The target is an acyl-CoA dehydrogenase family protein from Gammaproteobacteria.

Target sequence: MNKLSKMEFASQDKAVDLDALCQEIRERACAGEFDNQAYVSQDIIEKLKKIGVYRALVPKRFGGEEWSPRQFCGLIETLSKADGSVGWVASFGMSPAYLGSLPEETLKELYQNGPDVVFAGGIFPPQP

Starting minibinder sequence: MSSKSKKAKEALMEMIRIQIRVYKIVIKYARKGPPSKGTKFIIKQAEKAIKKLKKILKKLENS

Here is the predicted structure of the unmutated complex.
Amino acid sequence: MNKLSKMEFASQDKAVDLDALCQEIRERACAGEFDNQAYVSQDIIEKLKKIGVYRALVPKRFGGEEWSPRQFCGLIETLSKADGSVGWVASFGMSPAYLGSLPEETLKELYQNGPDVVFAGGIFPPQP
Amino acid sequence: MSSKSKKAKEALMEMIRIQIRVYKIVIKYARKGPPSKGTKFIIKQAEKAIKKLKKILKKLENS
């Protein structure tokens, strides 16, 4: 098997290359798309899902990637360089880091349709 | 405090520190671009979130 075959297979699953997504984001930002809003369109959300933003910190047993926090910070910095609104929305991918204490059945229900759960506004830690 | 509870508290504190770092990254790059209504909102919300997270972190450090 060669590298091109693996890349073509991943393309069938609509995987979005981070570099290509950042170039698209920069072009849309230059056109003024994000100037008057702190949110992004649903198509950007779907592209963030496809590059793994929202599964990065999800446990592997639920289909996630279990990235280190350092890796996640690097991803957010890369996206934020392209556009601040996109970086902001992508930062909500931090939320799974706080969910480890939930009952296993609750986690199974949360991820029953896959690891890419988007938490509007993020999740803060429980107060002591 | 039990050893298990102490480890859980330290893990939570570390996640809070990381989330503060994530919000600082977001603010850094929102400030580097031209000011806009969108970037002003993001900076304000991220600063509010950092303030809240720092308050929680201090309570955990003191408990």
């Amino acid at each position: 098997m060669n590298k091109l075959s693996k890349m073509e297979f991943a393309s069938q699953d609509k995987a979005v290359d981070l570099d290509a997504l950042c170039q698209e984001i920069r072009e849309r930002a230059c056109a003024g798309e994000f100037d008057n809003q702190a949110y992004v369109s649903q198509d950007i959300i779907e592209k963030l899902k496809k590059i793994g933003v929202y599964r990065a910190l999800v446990p592997k047993r639920f289909g996630g990637e279990e990235w280190s926090p350092r890796q996640f910070c690097g991803l957010i910095e890369t996206l934020s360089k392209a556009d601040g609104s996109v970086g902001w929305v992508a930062s909500f991918g931090m939320s799974p880091a706080y969910l480890g204490s939930l009952p296993e059945e609750t986690l199974k229900e949360l991820y029953q349709n896959g690891p890419d759960v988007v938490f509007a506004g993020g999740i803060f830690p429980p107060q002591p | 405090m039990s050893s298990k509870s102490k480890k859980a508290k330290e893990a939570l504190m570390e996640m809070i520190r990381i989330q503060i770092r994530v919000y600082k990254i977001v603010i850094k790059y929102a400030r580097k671009g031209p000011p806009s209504k969108g970037t002003k909102f993001i900076i304000k919300q991220a600063e509010k979130a950092i303030k809240k997270l720092k308050k929680i972190l201090k309570k955990l450090e003191n408990s």

All structures and binding effects described here are computed, and none is measured.

What does the first step, p.Gln19Trp in the binder's first helix, do?

Result: It is predicted to weaken binding greatly. Gln19 lies against target Met94 and Tyr98 and hydrogen-bonds to the latter. Tryptophan adds target Ala97 but loses that bond, while binder Met15 and Ile16 lose their contacts with target Tyr98 and Pro125, respectively. The bulky ring probably displaces this stretch of helix. The starting design remains the parent, the design on which replacements are made.

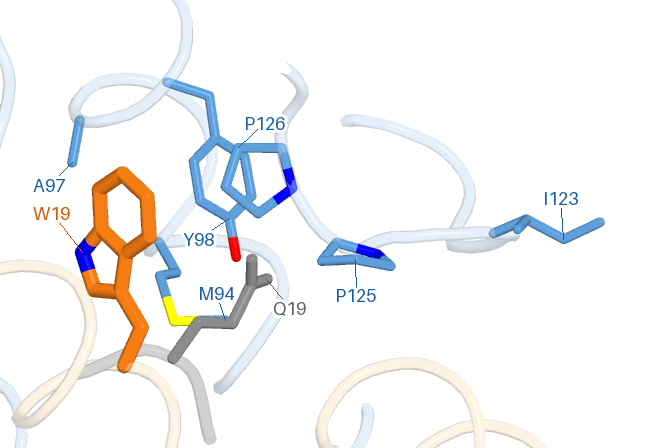
Binder p.Gln19Trp near target Met94, Ala97 and Tyr98, with the old side chain gray, the new one orange and target residues blue. Dashes in these pictures mark polar contacts in a single prediction; a bond that most other predictions lack is treated as absent in the text.

How does p.Gln45Met, in the second helix, fare?

Result: The replacement is predicted to be harmless, but brings no gain and is not kept. Both side chains rest on target Trp88, suggesting that the glutamine's amide is dispensable.

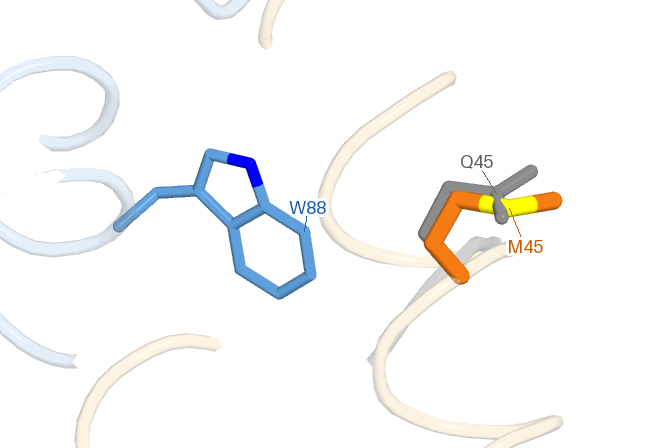
Binder p.Gln45Met beside target Trp88.

What follows from p.Tyr29Leu, in the first helix?

Result: This step is predicted to be very harmful and is dropped. Tyr29 hydrogen-bonds to target Glu77 and lies along Glu77, Ser80 and Lys81. Leucine lacks both ring and hydroxyl, but the variant cannot be placed reliably on the target, so its contacts are unknown.

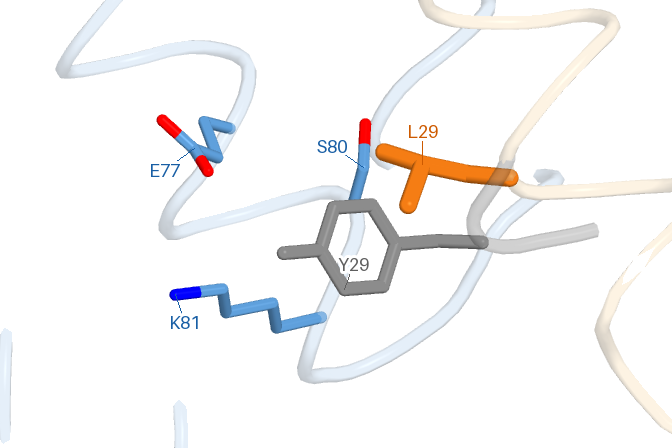
Binder p.Tyr29Leu with target Glu77, Ser80 and Lys81.

What about p.Tyr23His, in the same helix?

Result: It is predicted to weaken binding, so the parent stands. Tyrosine touches target Trp88 and Phe124, whereas histidine keeps Trp88 and trades Phe124 for Met94. Binder Leu12, Met15 and Ile18 also lose interactions. A smaller, more polar ring may suit this aromatic patch less well.

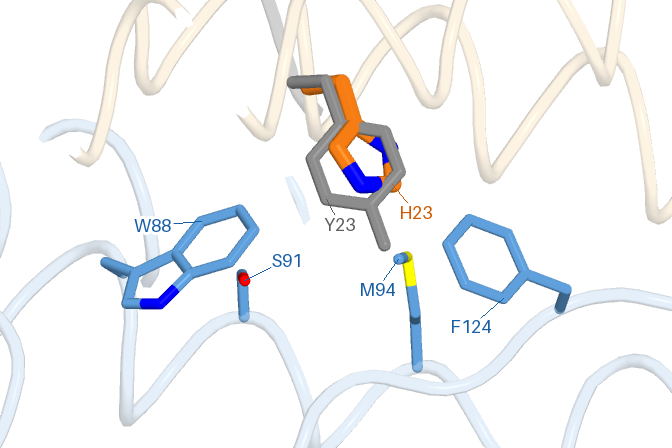
Binder p.Tyr23His among target Trp88, Met94 and Phe124.

How does p.Gln19Glu compare with the parent?

Result: Glutamate is predicted to be harmful and is discarded. It retains the contacts with target Met94 and Tyr98, hydrogen bond included, so these do not explain the loss. Placing a charge against largely nonpolar neighbors may be the cost.

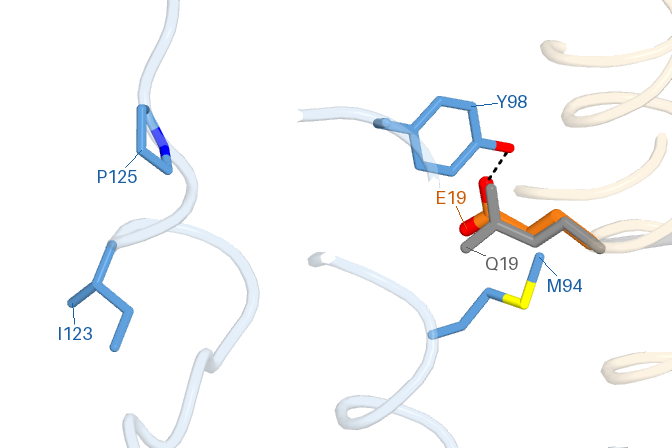
Binder p.Gln19Glu near target Met94 and Tyr98.

What is the effect of p.Ile56Val, late in the second helix?

Result: Predicted binding is essentially unchanged, and the parent stays. Isoleucine only grazes target Pro125, Gln127 and Pro128, and valine only Gln127, so there seems little to lose.

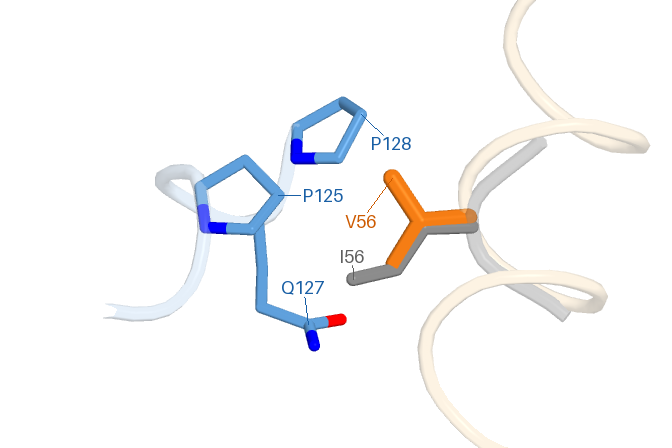
Binder p.Ile56Val near target Pro125, Gln127 and Pro128.

What happens with p.Ile18Leu, in the first helix?

Result: It is predicted to strengthen binding, and this variant becomes the parent. Both isomers sit against the nonpolar target residues Pro69 and Met94. Farther away, binder Lys37 gains contact with target Asn36, but the contacts give no clear reason for the improvement.

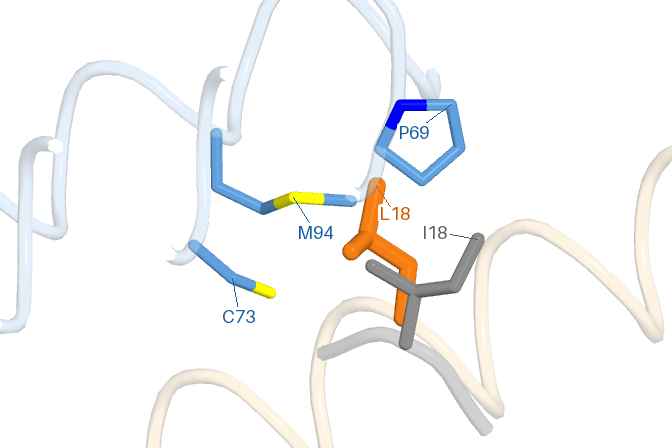
Binder p.Ile18Leu beside target Pro69 and Met94.

What do p.Leu18Val and p.Val26Gly, both in the first helix, do together?

Result: The pair is predicted to be very harmful and is not kept. Val18 still meets target Pro69 and Met94, but Gly26 gives up the contact Val26 makes with target Trp88. Binder Leu12 also parts from target Tyr98, and binder Val22 from target Ile76. Glycine removes nonpolar surface and can loosen a helix, though this step alone cannot separate the replacements.

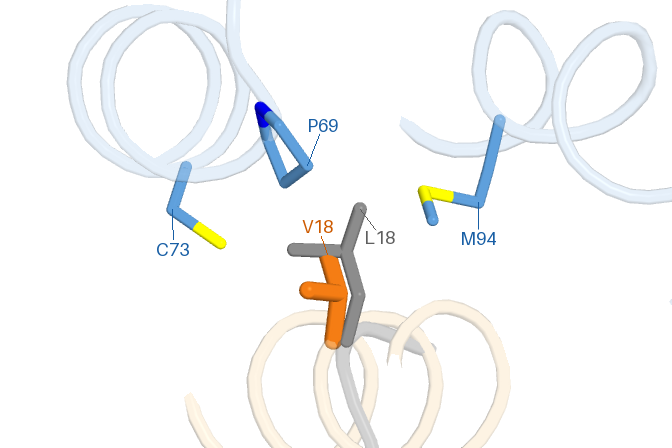
Binder p.Leu18Val with target Pro69, Cys73 and Met94.

How does p.Tyr29Met fare?

Result: A large weakening of binding is predicted, so tyrosine stays. Methionine still reaches target Glu77, Ser80 and Lys81, but without the hydrogen bond to Glu77. Together with the leucine result, this suggests that the polar site needs tyrosine's hydroxyl, its ring or both.

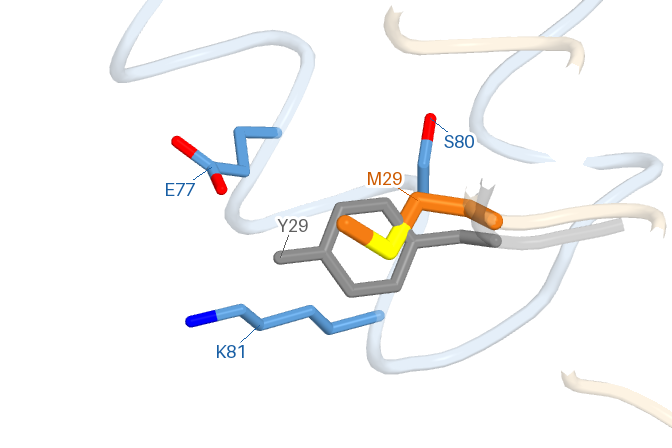
Binder p.Tyr29Met against target Glu77, Ser80 and Lys81.

What does p.Leu18Val do on its own?

Result: It is predicted to be harmless, with no gain to carry forward. Valine preserves the contacts with target Pro69 and Met94, and binder Ile56 settles against target Gln127. This points to p.Val26Gly as the main liability in the earlier pair.

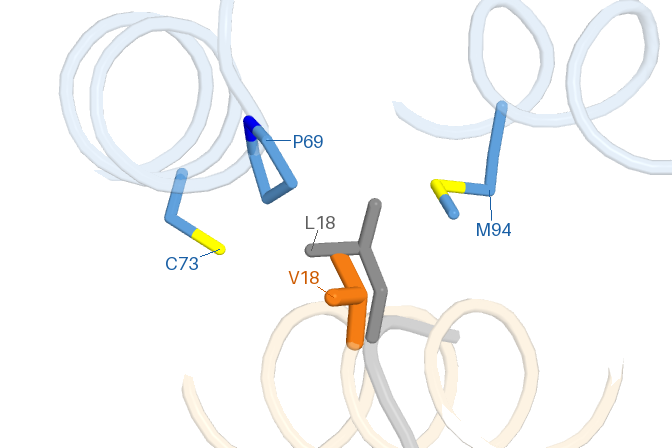
Binder p.Leu18Val near target Pro69 and Met94.

What comes of combining p.Tyr29Asp with p.Ile42Phe, one in each helix?

Result: This step is predicted to weaken binding severely and is set aside. No dependable bound arrangement emerges. In the parent, Tyr29 bonds to target Glu77, and Ile42 nestles against target Ala38, Ser85 and Trp88. Aspartate might repel Glu77 and phenylalanine might crowd its site, but neither is tested alone.

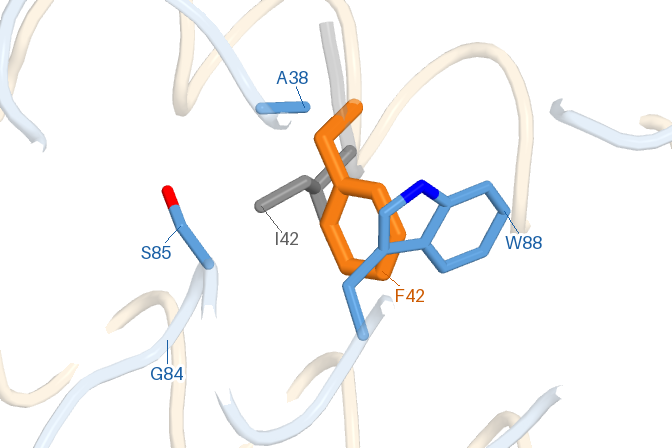
Binder p.Ile42Phe, overlaid on the parent's pose, with target Ala38, Gly84, Ser85 and Trp88.

What does p.Val22Leu, in the middle of the first helix, do?

Result: Leucine is predicted to be very harmful, and valine is retained. Valine fits against target Phe72, Ile76 and Ser91, while leucine loses Ser91 and reaches Cys73 and Met94. Binder Lys37 and Ile42 also let go of target Asn36 and Ala38, respectively. The pocket may be too tight for the longer side chain, shifting the binder.

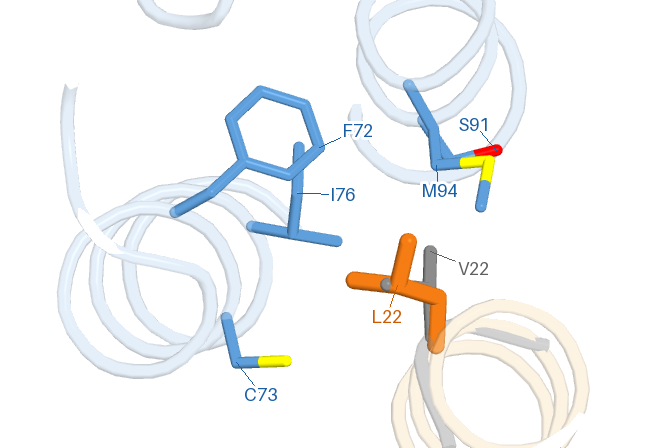
Binder p.Val22Leu among target Phe72, Cys73, Ile76, Ser91 and Met94.

How do p.Leu18Phe and, in the second helix, p.Ala46Pro fare together?

Result: They are predicted to be harmless overall, and the parent is unchanged. Phe18 adds target Leu57, Phe72 and Cys73 to Pro69 and Met94. Pro46 presses on target Trp88, which alanine only brushes. Binder Ile42 gains target Gly84, while binder Lys37 loses target Asn36. Proline's strain on the helix could offset the extra packing, but the separate effects are unknown.

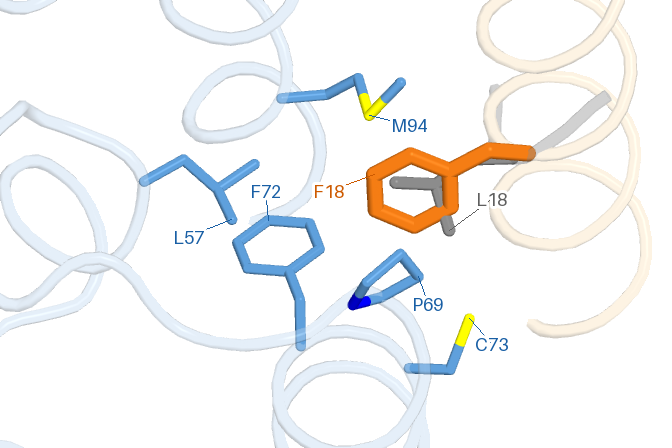
Binder p.Leu18Phe with target Leu57, Pro69, Phe72, Cys73 and Met94.

What about p.Ile25Val in the first helix with p.Ser36Ala in the connecting loop?

Result: These replacements are predicted to weaken binding greatly and are dropped. Shortening Ile25 preserves contact with target Ile76 and Glu77 but forfeits Cys73. Ala36 still touches target Asp35 but lacks serine's hydrogen bond to its backbone, and binder Lys37 loses target Asn36. Either replacement, or both, could be responsible.

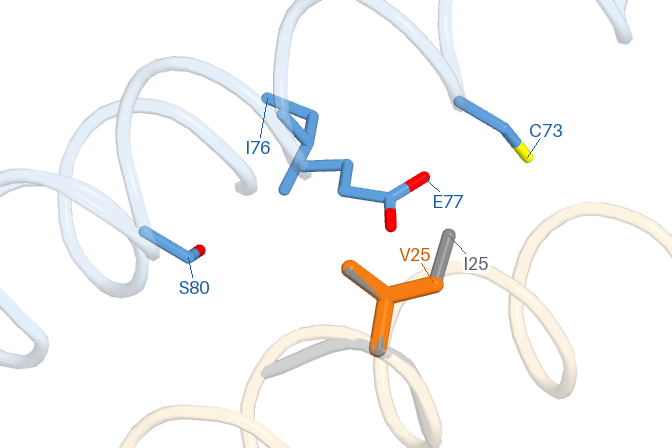
Binder p.Ile25Val beside target Cys73, Ile76 and Glu77.

What is the effect of p.Lys48Thr, in the second helix?

Result: It is predicted to be neutral and is not adopted. Neither side chain makes lasting contact with the target, which probably explains the tolerance.

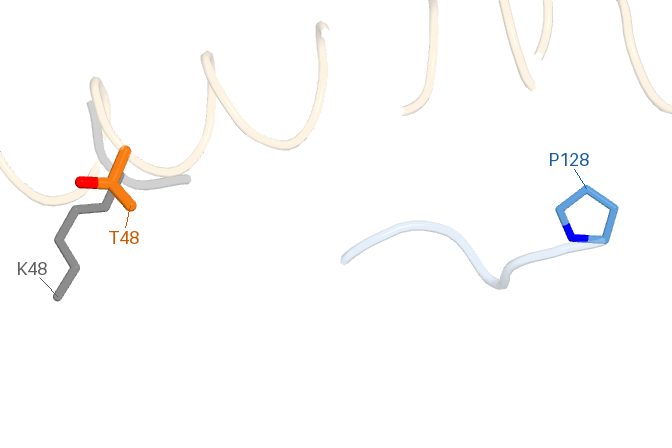
Binder p.Lys48Thr with target Pro128.

What happens when p.Gly38Ser and p.Ala49Glu are both made in the second helix?

Result: The pair is predicted to be helpful, and both pass into the new parent. Ser38 preserves glycine's backbone hydrogen bond with target Asp35 and now lies against Asp35 and Gln37. It also hydrogen-bonds to target Ser85 and to the backbone of target Gln37 and Ala38. Position 49 has no persistent target contact with either side chain. The polar network is a plausible source of the gain, though no variant isolates it.

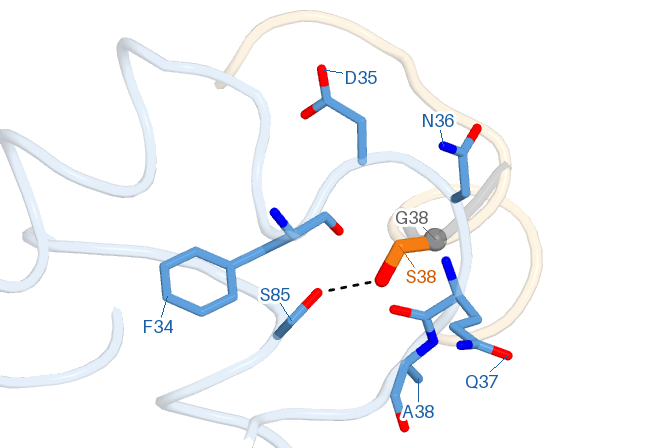
Binder p.Gly38Ser among target Asp35, Gln37, Ala38 and Ser85.

How does p.Phe41Trp, in the second helix, compare with the parent?

Result: Tryptophan is predicted to be harmless but no better, so it is not kept. It holds phenylalanine's contact with target Ala38 and also reaches Trp88, apparently without benefit.

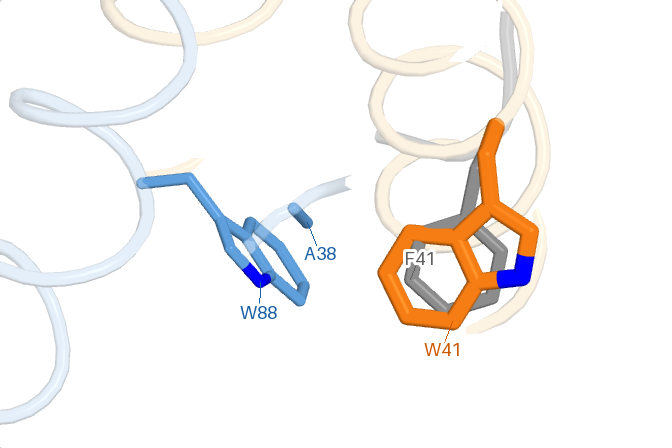
Binder p.Phe41Trp near target Ala38 and Trp88.

The best design overall carries p.Ile18Leu, p.Gly38Ser and p.Ala49Glu. It is predicted to bind much more strongly than the start, with a confidently modelled interface.

Final sequence: MSSKSKKAKEALMEMIRLQIRVYKIVIKYARKGPPSKSTKFIIKQAEKEIKKLKKILKKLENS

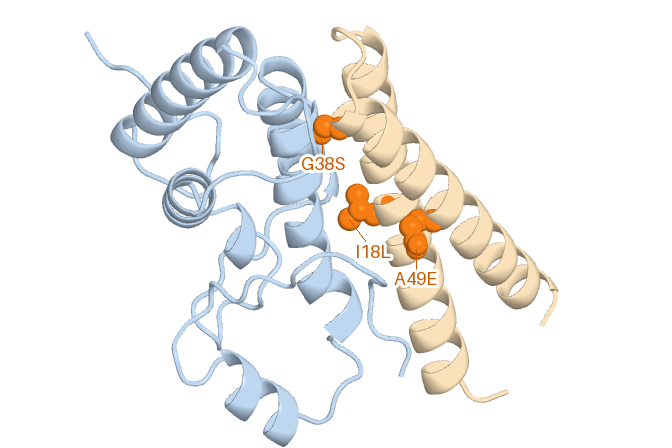
The final complex, with the target pale blue, the binder pale orange and side chains that differ from the start as orange spheres.

For this target, the predictions favor a closely fitted nonpolar face on the binder's first helix. Compact Val22 suits target Phe72, Ile76 and Ser91, with binder Ile25 alongside, and binder Tyr23 and Val26 cover target Trp88. Position 18 is more accommodating, though leucine outperforms isoleucine. Neutral Gln19 is preferred beside target Met94 and Tyr98, and Tyr29 supplies a ring and a hydrogen bond at target Glu77.

Around target Asp35 to Ala38, the predictions favor small hydrogen-bonding side chains, binder Ser36 and Ser38, although each is tested only in a paired step. Binder Ile42 adds nonpolar contact nearby, while positions 41, 45, 48 and 56 tolerate the replacements tried. They argue against tryptophan or glutamate at 19, leucine at 22, histidine at 23, glycine at 26 and giving up tyrosine at 29.